Shaping an antibody against Deinococcus acyl-CoA-binding protein

The binder covers a mostly helical face of Deinococcus acyl-CoA-binding protein, together with a lysine-bearing loop between two helices. All structures and binding effects described here come from computation, not laboratory measurement.

Target sequence: MTSDIQAAFVRAQQDAQTLSKKPSNDVMLRLYALYKQGSGGDAGTERPGGFDFVGAAKYDAWDALRGKSTEDAQREYIELVRSLQAGS

Starting antibody Fv: VH: EVQLVESGGGLIQPGGSLRLSCAASGLTFDFDRMSWVRQAPGKGLEWVSVLGWGGFTNYAGSVKGRFTISRDNSKNTLYLQMNSLRAEDTAVYYCARGDMLLFIDVWGQGTTVTVSS VL: DIQMTQSPSSLSASVGDRVTITCRASQSIDDDLNWYQQKPGKAPKLLIYAASSLQSGVPSRFSGSGSGTDFTLTISSLQPEDFATYYCQQDGRLPGFTFGPGTKVDIK

This is the structural model for those sequences.
Amino acid sequence: MTSDIQAAFVRAQQDAQTLSKKPSNDVMLRLYALYKQGSGGDAGTERPGGFDFVGAAKYDAWDALRGKSTEDAQREYIELVRSLQAGS
Amino acid sequence: EVQLVESGGGLIQPGGSLRLSCAASGLTFDFDRMSWVRQAPGKGLEWVSVLGWGGFTNYAGSVKGRFTISRDNSKNTLYLQMNSLRAEDTAVYYCARGDMLLFIDVWGQGTTVTVSS
Amino acid sequence: DIQMTQSPSSLSASVGDRVTITCRASQSIDDDLNWYQQKPGKAPKLLIYAASSLQSGVPSRFSGSGSGTDFTLTISSLQPEDFATYYCQQDGRLPGFTFGPGTKVDIK
């Protein structure tokens, strides 16, 4: 069961990179956040500062998932990628 | 700070092989897309290959089957193995990092490959 | 695959001029268009991402606009350090990303 989710999570990571059309920036941020949460859990405390707007957006999206289990993040990542494949 | 330093370029005969290295510092390859981009003398930029997250790789049609992108995480180094080299592969080869938005925000300084008899 | 074109291929301009460079994609790429500056013997440098977003450390005289298939890079008042070649690049359609052929901006 757990190994099936991990395998599906790894496959979904590759499938996200073969979509014919790149997802919107909001969807890309959500994919990033779910990937980070599903791979390593909660964001650390160091938020990018200054004029690193992309880095700050990435951190904020990841930090918004604080407390979500790695397995739940992996499931949500898989579901999001599958929905993007279906709607392509 | 992220830095990319290419090496391994040189003069090689047609049909030969060469391996380029790109030493990265100040980054992890978590969600980033690492790329090779080349520029022939007096010409524009041409994407060659990408290594993404989850082991994803892709290649431009002109190099598919001849070039292989890979990574050694213990050395934090990206590679481009180039086989069956042709004169049209002559170029400066740049190592490049693409963000999750797929743009390239960090470039190395390039390494020159010359394929000539 | 998506083909990218740029216009003009080259131009001559004076310091202080307003410079406009256009880029066209063969099919819609939404706002997934980036602009790079390259000086001779140097690696390219990112200027604009997502059609109109200014990269950190890039002067505000650079701006980008457009969506779909037609995009514009504008330099509002050309400076001596802006003489370079400018490339557009799409990253909205797989299997890879595609560069335009470049626009050379020379001193008049």

H: and L: mark the antibody's heavy and light chains, and unprefixed residues belong to the target. Numbering is sequential along each chain. Each design is built on, and compared with, the current lead, initially the starting antibody.

1. Are L:p.Ser56Asp and L:p.Arg93Pro likely to make the binder stickier? Result: No, likely unchanged, so neither is kept. Position L:56, in CDR-L2, gives up a faint contact with Phe51. In CDR-L3, proline removes a positive charge that rested against Lys21, but only grazes Leu19 and Ser20, and L:Gly92 loses its backbone hydrogen bond to Lys22. Reduced repulsion and lost contact may cancel.

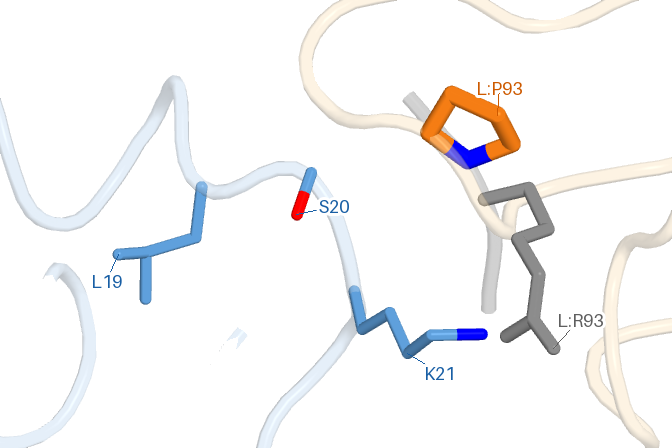
L:p.Arg93Pro near Leu19, Ser20 and Lys21, with the old side chain gray, the new one orange and target residues blue. Here and below, any dashes link polar atoms that lie close in one sampled model; only those that persist from model to model count as bonds in the text.

2. Does H:p.Met100Val improve, impair or maintain predicted binding? Result: Likely improves, and this design becomes the current lead. Methionine in CDR-H3 lay against Met28, Leu29, Tyr32 and Lys58, while valine keeps only the last two. Fewer contacts do not explain a gain, though a compact, less flexible side chain may be easier to seat here.

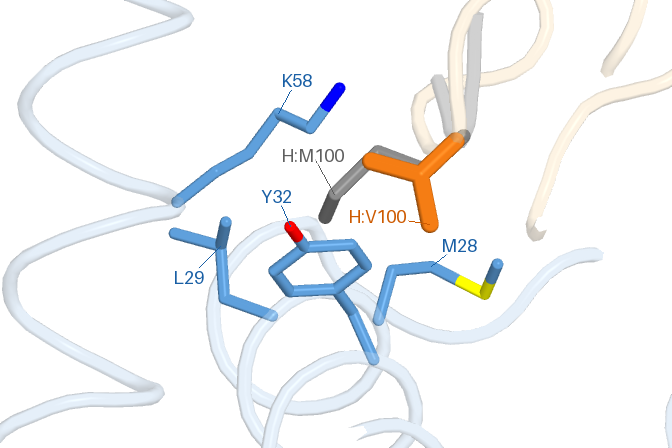
H:p.Met100Val with Met28, Leu29, Tyr32 and Lys58.

3. How is the variant with H:p.Phe31Pro and L:p.Tyr49Met classified? Result: Predicted to be affinity-reducing. The CDR-H1 phenylalanine nestled against Leu31, Tyr32 and Tyr35, whereas proline merely brushes Lys36. The framework methionine loses the tyrosine's contact with Val54, and light-chain packing on Lys21 and Lys22 thins. Losing either aromatic ring could account for the decline.

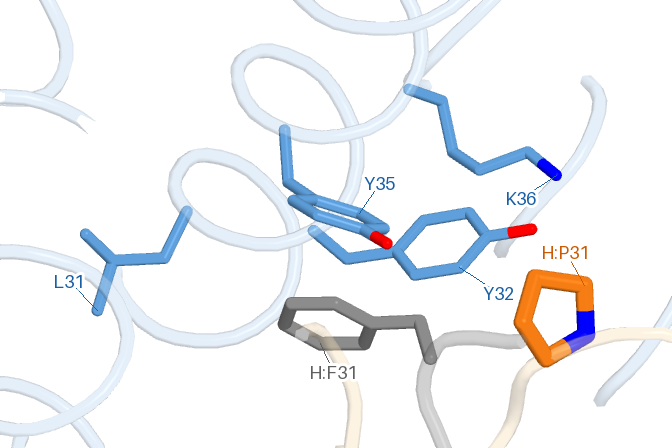
H:p.Phe31Pro with Leu31, Tyr32, Tyr35 and Lys36.

4. Is H:p.Trp53Asp likely to make the binder stickier? Result: No, likely less sticky. This CDR-H2 tryptophan touched Gln13, Gln17 and Tyr35 and hydrogen-bonded to Tyr77. Aspartate retains the Tyr35 contact and a backbone hydrogen bond to Gln17, but loses the rest. Despite new contacts elsewhere, a short, charged side chain seems ill suited to these uncharged neighbours.

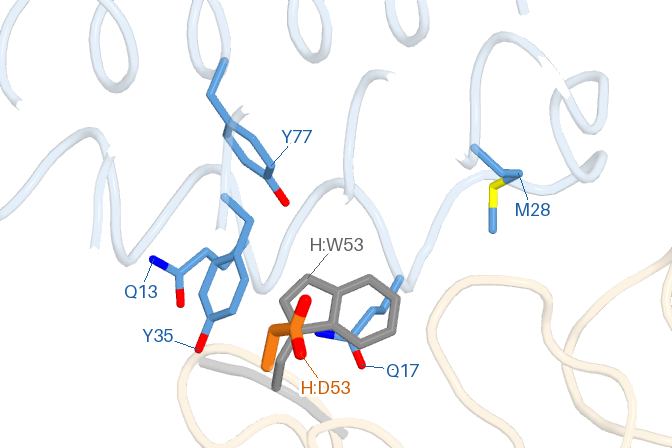
H:p.Trp53Asp with Gln13, Gln17, Tyr35 and Tyr77.

5. What is the estimated effect of H:p.Gly54Ser on binding? Result: Likely impairs. Glycine in CDR-H2 bonded through its backbone to Gln13 and Gln14. Serine still hydrogen-bonds to both and adds packing on Gln13, but neighbouring H:Trp53 loses Tyr35 and Tyr77. Even a small side chain may nudge this loop out of position.

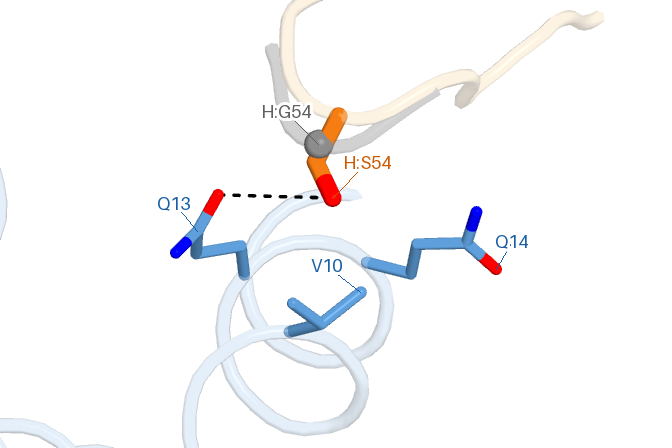
H:p.Gly54Ser with Val10, Gln13 and Gln14.

6. Is H:p.Trp53Gln predicted to be affinity-enhancing, affinity-reducing or neutral? Result: Neutral, and the current lead stays. Glutamine gives up packing on Gln17 and Tyr35, yet preserves the Gln13 contact and the hydrogen bonds to Gln17 and Tyr77. Set beside aspartate, this suggests that reach and an uncharged hydrogen-bonding group matter more than the ring itself.

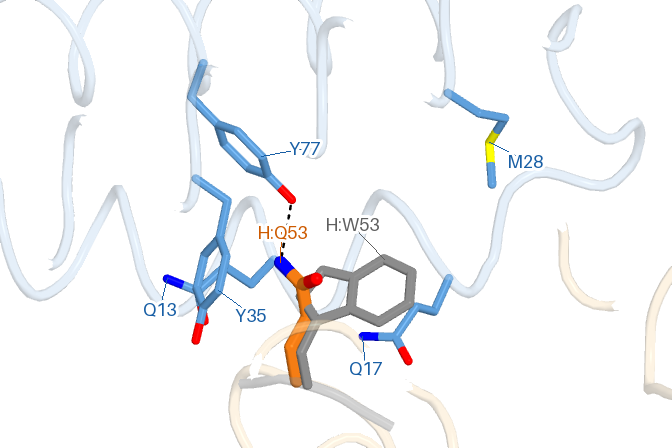
H:p.Trp53Gln with Gln13, Gln17, Tyr35 and Tyr77.

7. Are H:p.Leu101Val and L:p.Arg93Tyr likely to make the binder stickier? Result: No, likely less sticky. Valine in CDR-H3 still meets Asn25 but lacks leucine's backbone hydrogen bond to Lys22. Tyrosine removes the like charge beside Lys21 and lies against Ser20 and Lys21, while L:Leu94 shifts from Thr18 to Lys22. The lost bond may be the cost, though neither mutation is tested alone.

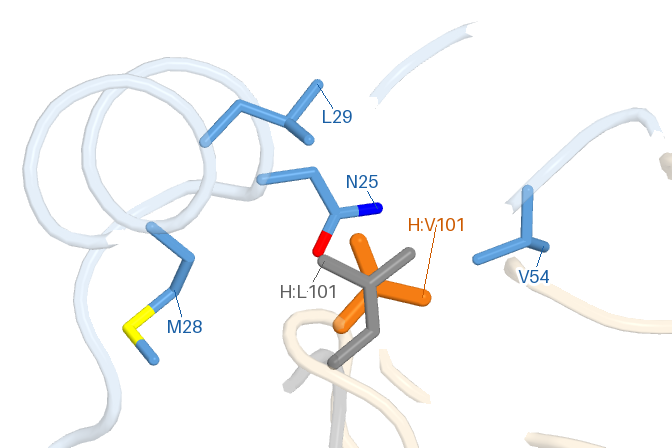
H:p.Leu101Val with Asn25, Met28, Leu29 and Val54.

8. Do L:p.Asp32Asn, L:p.Pro95Ala and L:p.Gly96Ser improve, impair or maintain predicted binding? Result: Likely improve, and all three enter the current lead. Asparagine in CDR-L1 surrenders a salt bridge to Lys22. In CDR-L3, alanine, which unlike proline has a backbone NH, gains a main-chain hydrogen bond with Gln17, while position L:96 still makes no lasting contact. L:Leu94 moves off Thr18 onto Lys22 and Met28. A reseated loop plausibly outweighs the lost bridge, but the credit belongs to the trio.

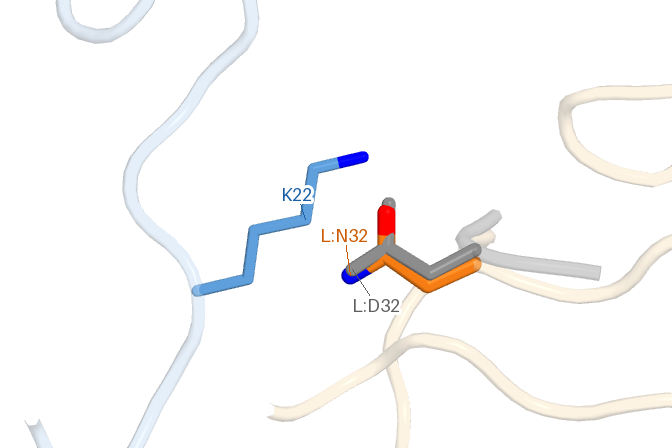
L:p.Asp32Asn beside Lys22.

9. How is the L:p.Leu94Glu variant classified? Result: Predicted to be affinity-reducing. Leucine fitted among Gln17, Lys22 and Met28. Glutamate touches only Thr18, forms no salt bridge with the lysine, and the bond between L:Ala95 and Gln17 disappears. This niche appears to want a hydrophobic side chain, even with a positive charge nearby.

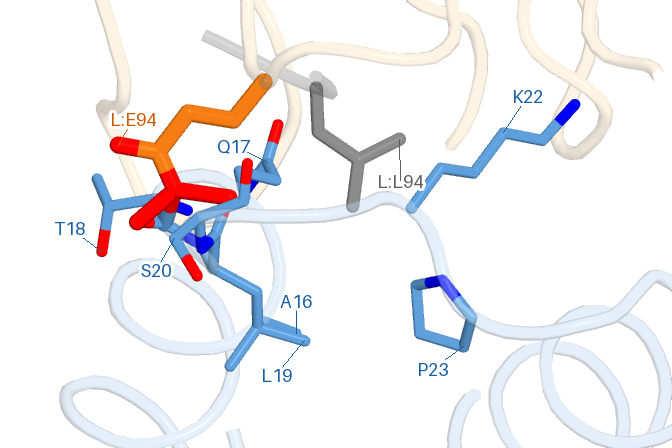
L:p.Leu94Glu with Gln17, Thr18 and Lys22.

10. Are H:p.Val100Leu, L:p.Asn32Asp and L:p.Ala95Pro likely to make the binder stickier? Result: No, likely less sticky. Leucine reaches Leu29, Tyr32 and Lys58 as well as Met28, and aspartate restores the Lys22 salt bridge. However, proline forfeits the main-chain bond to Gln17, and L:Leu94 leaves Gln17 and Met28. The seating of CDR-L3 may count for more than the added contacts.

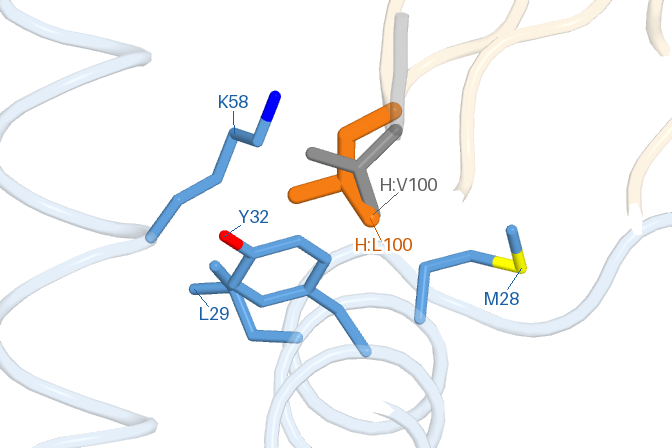
H:p.Val100Leu with Met28, Leu29, Tyr32 and Lys58.

11. What is the estimated effect of H:p.Phe56Tyr, H:p.Asp99His and L:p.Leu94Ile on binding? Result: Likely impairs it greatly. Tyrosine in CDR-H2 keeps phenylalanine's contacts with Gln14, Gln17 and Thr18. Histidine in CDR-H3 rests on Val54 but removes a negative charge near Lys58. Isoleucine keeps leucine's partners and adds Pro23, yet L:Ala95 loses its bond to Gln17. These modest changes do not fully explain so large a drop.

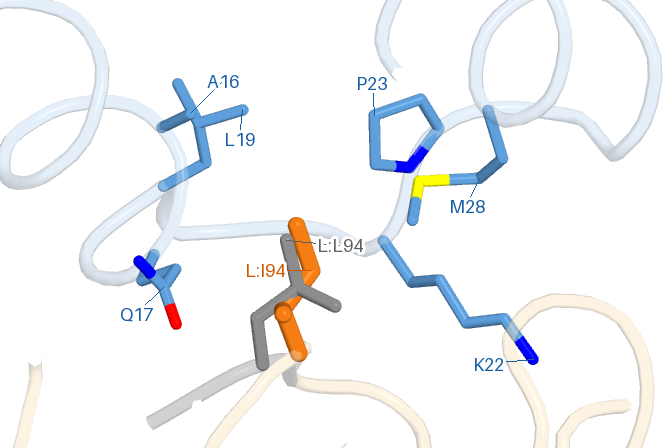
L:p.Leu94Ile with Gln17, Lys22, Pro23 and Met28.

12. How is the variant with H:p.Asp30Ile, H:p.Phe56Gln and L:p.Leu94Ile classified? Result: Predicted to be strongly affinity-reducing. CDR-H1 loses its salt bridge to Lys36, and glutamine keeps only Gln17 of the ring's three partners. L:Ile94 trades Met28 for Leu19, and the L:Ala95 bond to Gln17 again vanishes. Isoleucine's branching close to the backbone may disturb CDR-L3, although the other mutations could contribute as much.

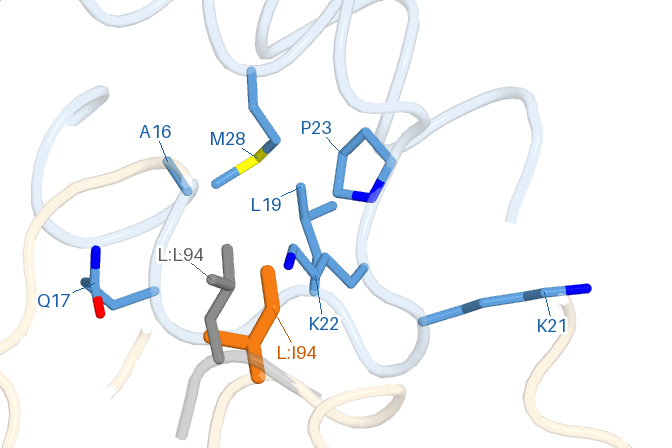
L:p.Leu94Ile with Gln17, Leu19, Lys22 and Met28.

13. Are H:p.Leu101Glu and L:p.Leu94Ala likely to make the binder stickier? Result: No, likely far less sticky. Glutamate exchanges leucine's Val54 contact for Asn25 and a backbone hydrogen bond to Lys22. Alanine vacates the niche by Met28 and only skims Leu19 and Ser20. The main-chain bonds of L:Gly92 and L:Ala95 both go, suggesting that CDR-L3 has lost its anchor.

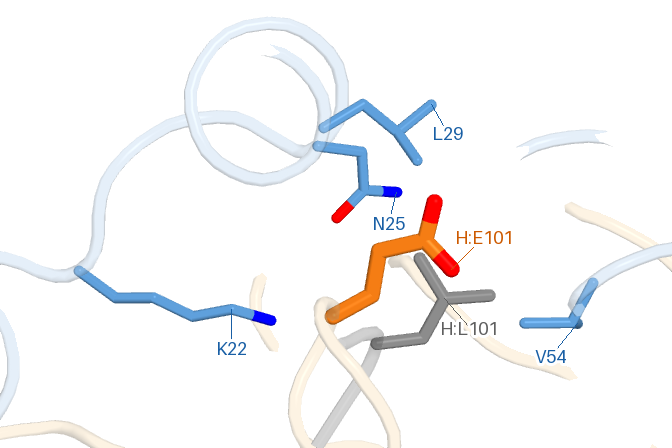
H:p.Leu101Glu with Lys22, Asn25, Leu29 and Val54.

14. Do H:p.Gly54Val, H:p.Phe56Thr and H:p.Leu102Phe improve, impair or maintain predicted binding? Result: Likely impair it greatly. Valine presses on Gln13 and Tyr35 but loses glycine's bond to Gln14, and threonine lets go of Gln14 and Thr18. H:Trp53 loses its Gln13 contact and its bonds to Gln17 and Tyr77. The new CDR-H3 phenylalanine reaches Met28, apparently too little to offset the disruption of CDR-H2.

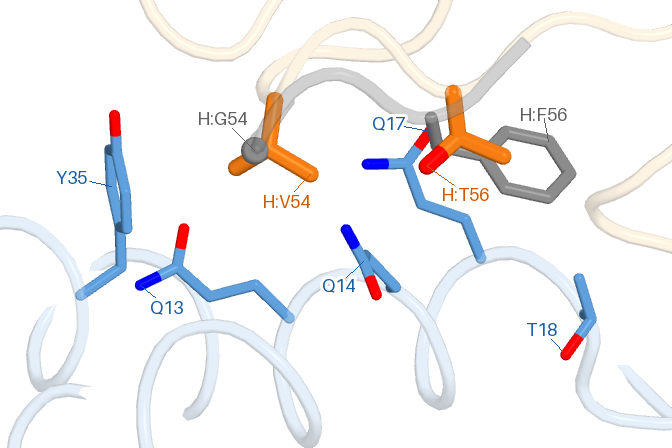
H:p.Phe56Thr and H:p.Gly54Val with Gln13, Gln14, Gln17, Thr18 and Tyr35.

15. How is the variant with H:p.Val100Trp, H:p.Phe103His and L:p.Ala95Pro classified? Result: Predicted to be affinity-reducing. Tryptophan extends beyond Met28 to Leu29, Val54 and Lys58, while position H:103 has no stable target contact before or after. Proline again removes the Gln17 bond, and L:Leu94 loses Met28. As in design 10, extra bulk at H:100 comes with the proline, so their effects cannot be separated.

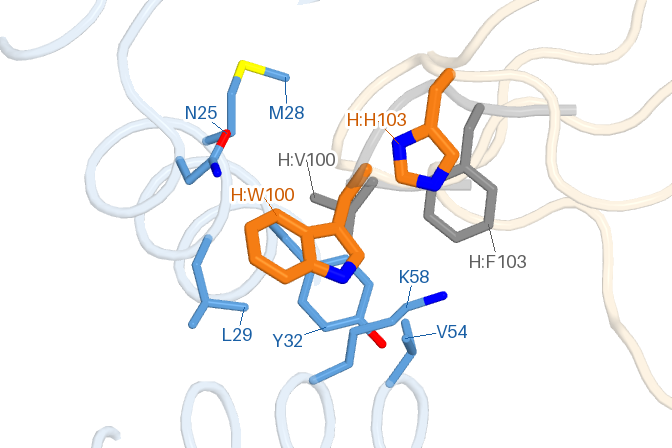
H:p.Val100Trp and H:p.Phe103His with Met28, Leu29, Val54 and Lys58.

16. Is H:p.Phe29Val likely to make the binder stickier? Result: No, likely unchanged, and it is not kept. Neither side chain at this CDR-H1 position engages the target. Contacts elsewhere shuffle: H:Arg33 gains a hydrogen bond to Gln17, and H:Trp53 loses Gln13 and Tyr77. Those two tryptophan contacts therefore seem replaceable.

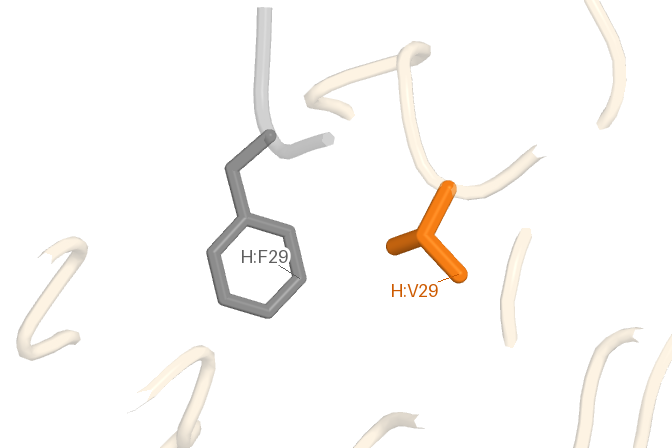
H:p.Phe29Val, with the old binder laid onto the new pose and no target residue close enough to draw.

17. What is the estimated effect of H:p.Gly98Met and L:p.Gly92Tyr on binding? Result: Likely improves, and both join the current lead. Tyrosine in CDR-L3 keeps the main-chain bond to Lys22 and adds packing on Lys21, whose long hydrocarbon stem suits a ring. Methionine, like the glycine before it, makes no persistent contact, but may reshape CDR-H3. H:Phe31 leaves Leu31, Tyr32 and Tyr35, while H:Asp32 hydrogen-bonds to Tyr35 and H:Arg33 to Gln17. Either mutation could drive the gain.

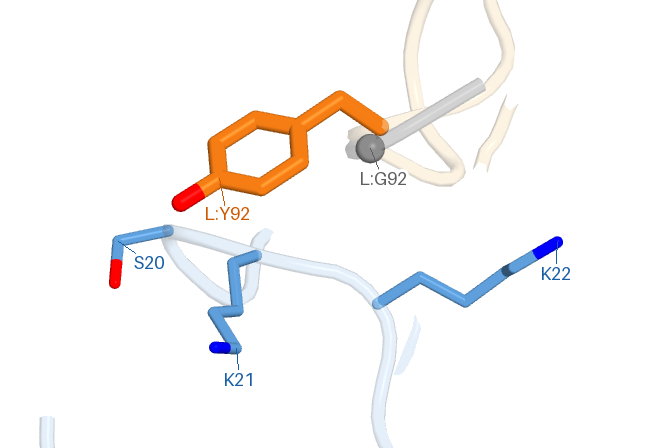
L:p.Gly92Tyr with Ser20, Lys21 and Lys22.

18. How is the variant with H:p.Gly54Ser, H:p.Asp99Leu and H:p.Leu101Phe classified? Result: Predicted to be strongly affinity-reducing. Serine, already unfavourable alone, again pushes against Gln13. Leucine swaps the Lys58 salt bridge for contact with Val54, while phenylalanine holds Asn25 and Leu29 but loses Val54. H:Phe31 regains packing, but the bonds from H:Asp32 and H:Arg33 disappear. The lost polar pairings probably add to the serine's cost.

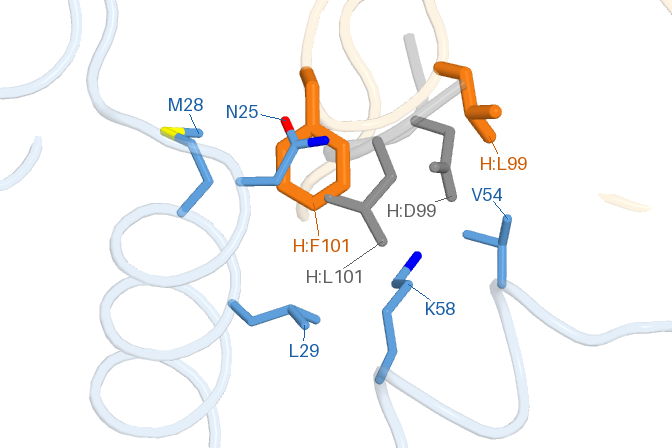
H:p.Leu101Phe and H:p.Asp99Leu with Asn25, Leu29, Val54 and Lys58.

The best overall is design 17, predicted to bind far better than the starting antibody, with a confidently modelled interface. It carries H:p.Gly98Met, H:p.Met100Val, L:p.Asp32Asn, L:p.Gly92Tyr, L:p.Pro95Ala and L:p.Gly96Ser.

Final antibody Fv: VH: EVQLVESGGGLIQPGGSLRLSCAASGLTFDFDRMSWVRQAPGKGLEWVSVLGWGGFTNYAGSVKGRFTISRDNSKNTLYLQMNSLRAEDTAVYYCARMDVLLFIDVWGQGTTVTVSS VL: DIQMTQSPSSLSASVGDRVTITCRASQSIDDNLNWYQQKPGKAPKLLIYAASSLQSGVPSRFSGSGSGTDFTLTISSLQPEDFATYYCQQDYRLASFTFGPGTKVDIK

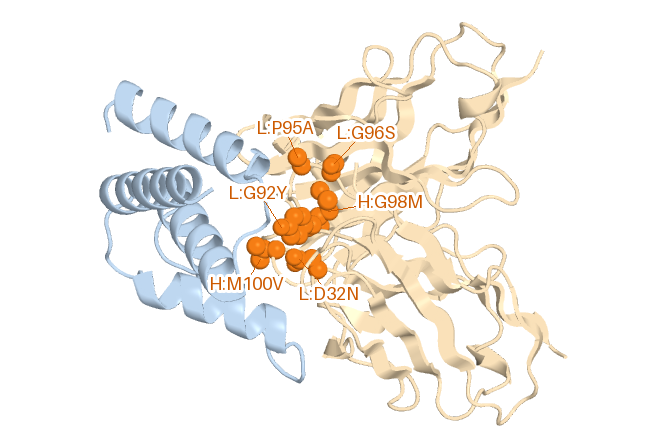
The whole final complex, with the target pale blue, the binder pale orange and side chains that differ from the start as orange spheres.

What does this target want from a binder? Along the helix bearing Gln13 to Thr18, the predictions favor tryptophan or glutamine at H:53, glycine at H:54 and, less certainly, phenylalanine at H:56. Around Met28, Leu29, Tyr32 and Val54, they favor compact valine at H:100 beside leucine at H:101.

At the target's lysine-bearing loop, they favor leucine at L:94 and main-chain hydrogen bonds from L:Tyr92 to Lys22 and from L:Ala95 to Gln17. Acidic residues complete the final interface: L:Asp30 pairs with Lys21, L:Asp91 with Lys22, and H:Asp30 and H:Asp99 with Lys58.

The predictions disfavor aspartate at H:53, serine at H:54 and glutamate at L:94, each tested alone. Combined mutations also caution against other replacements at H:54 and L:94, restoring proline at L:95, and removing the charge at H:99. Extra contacts or an extra salt bridge seem not to pay when they come with a displaced loop.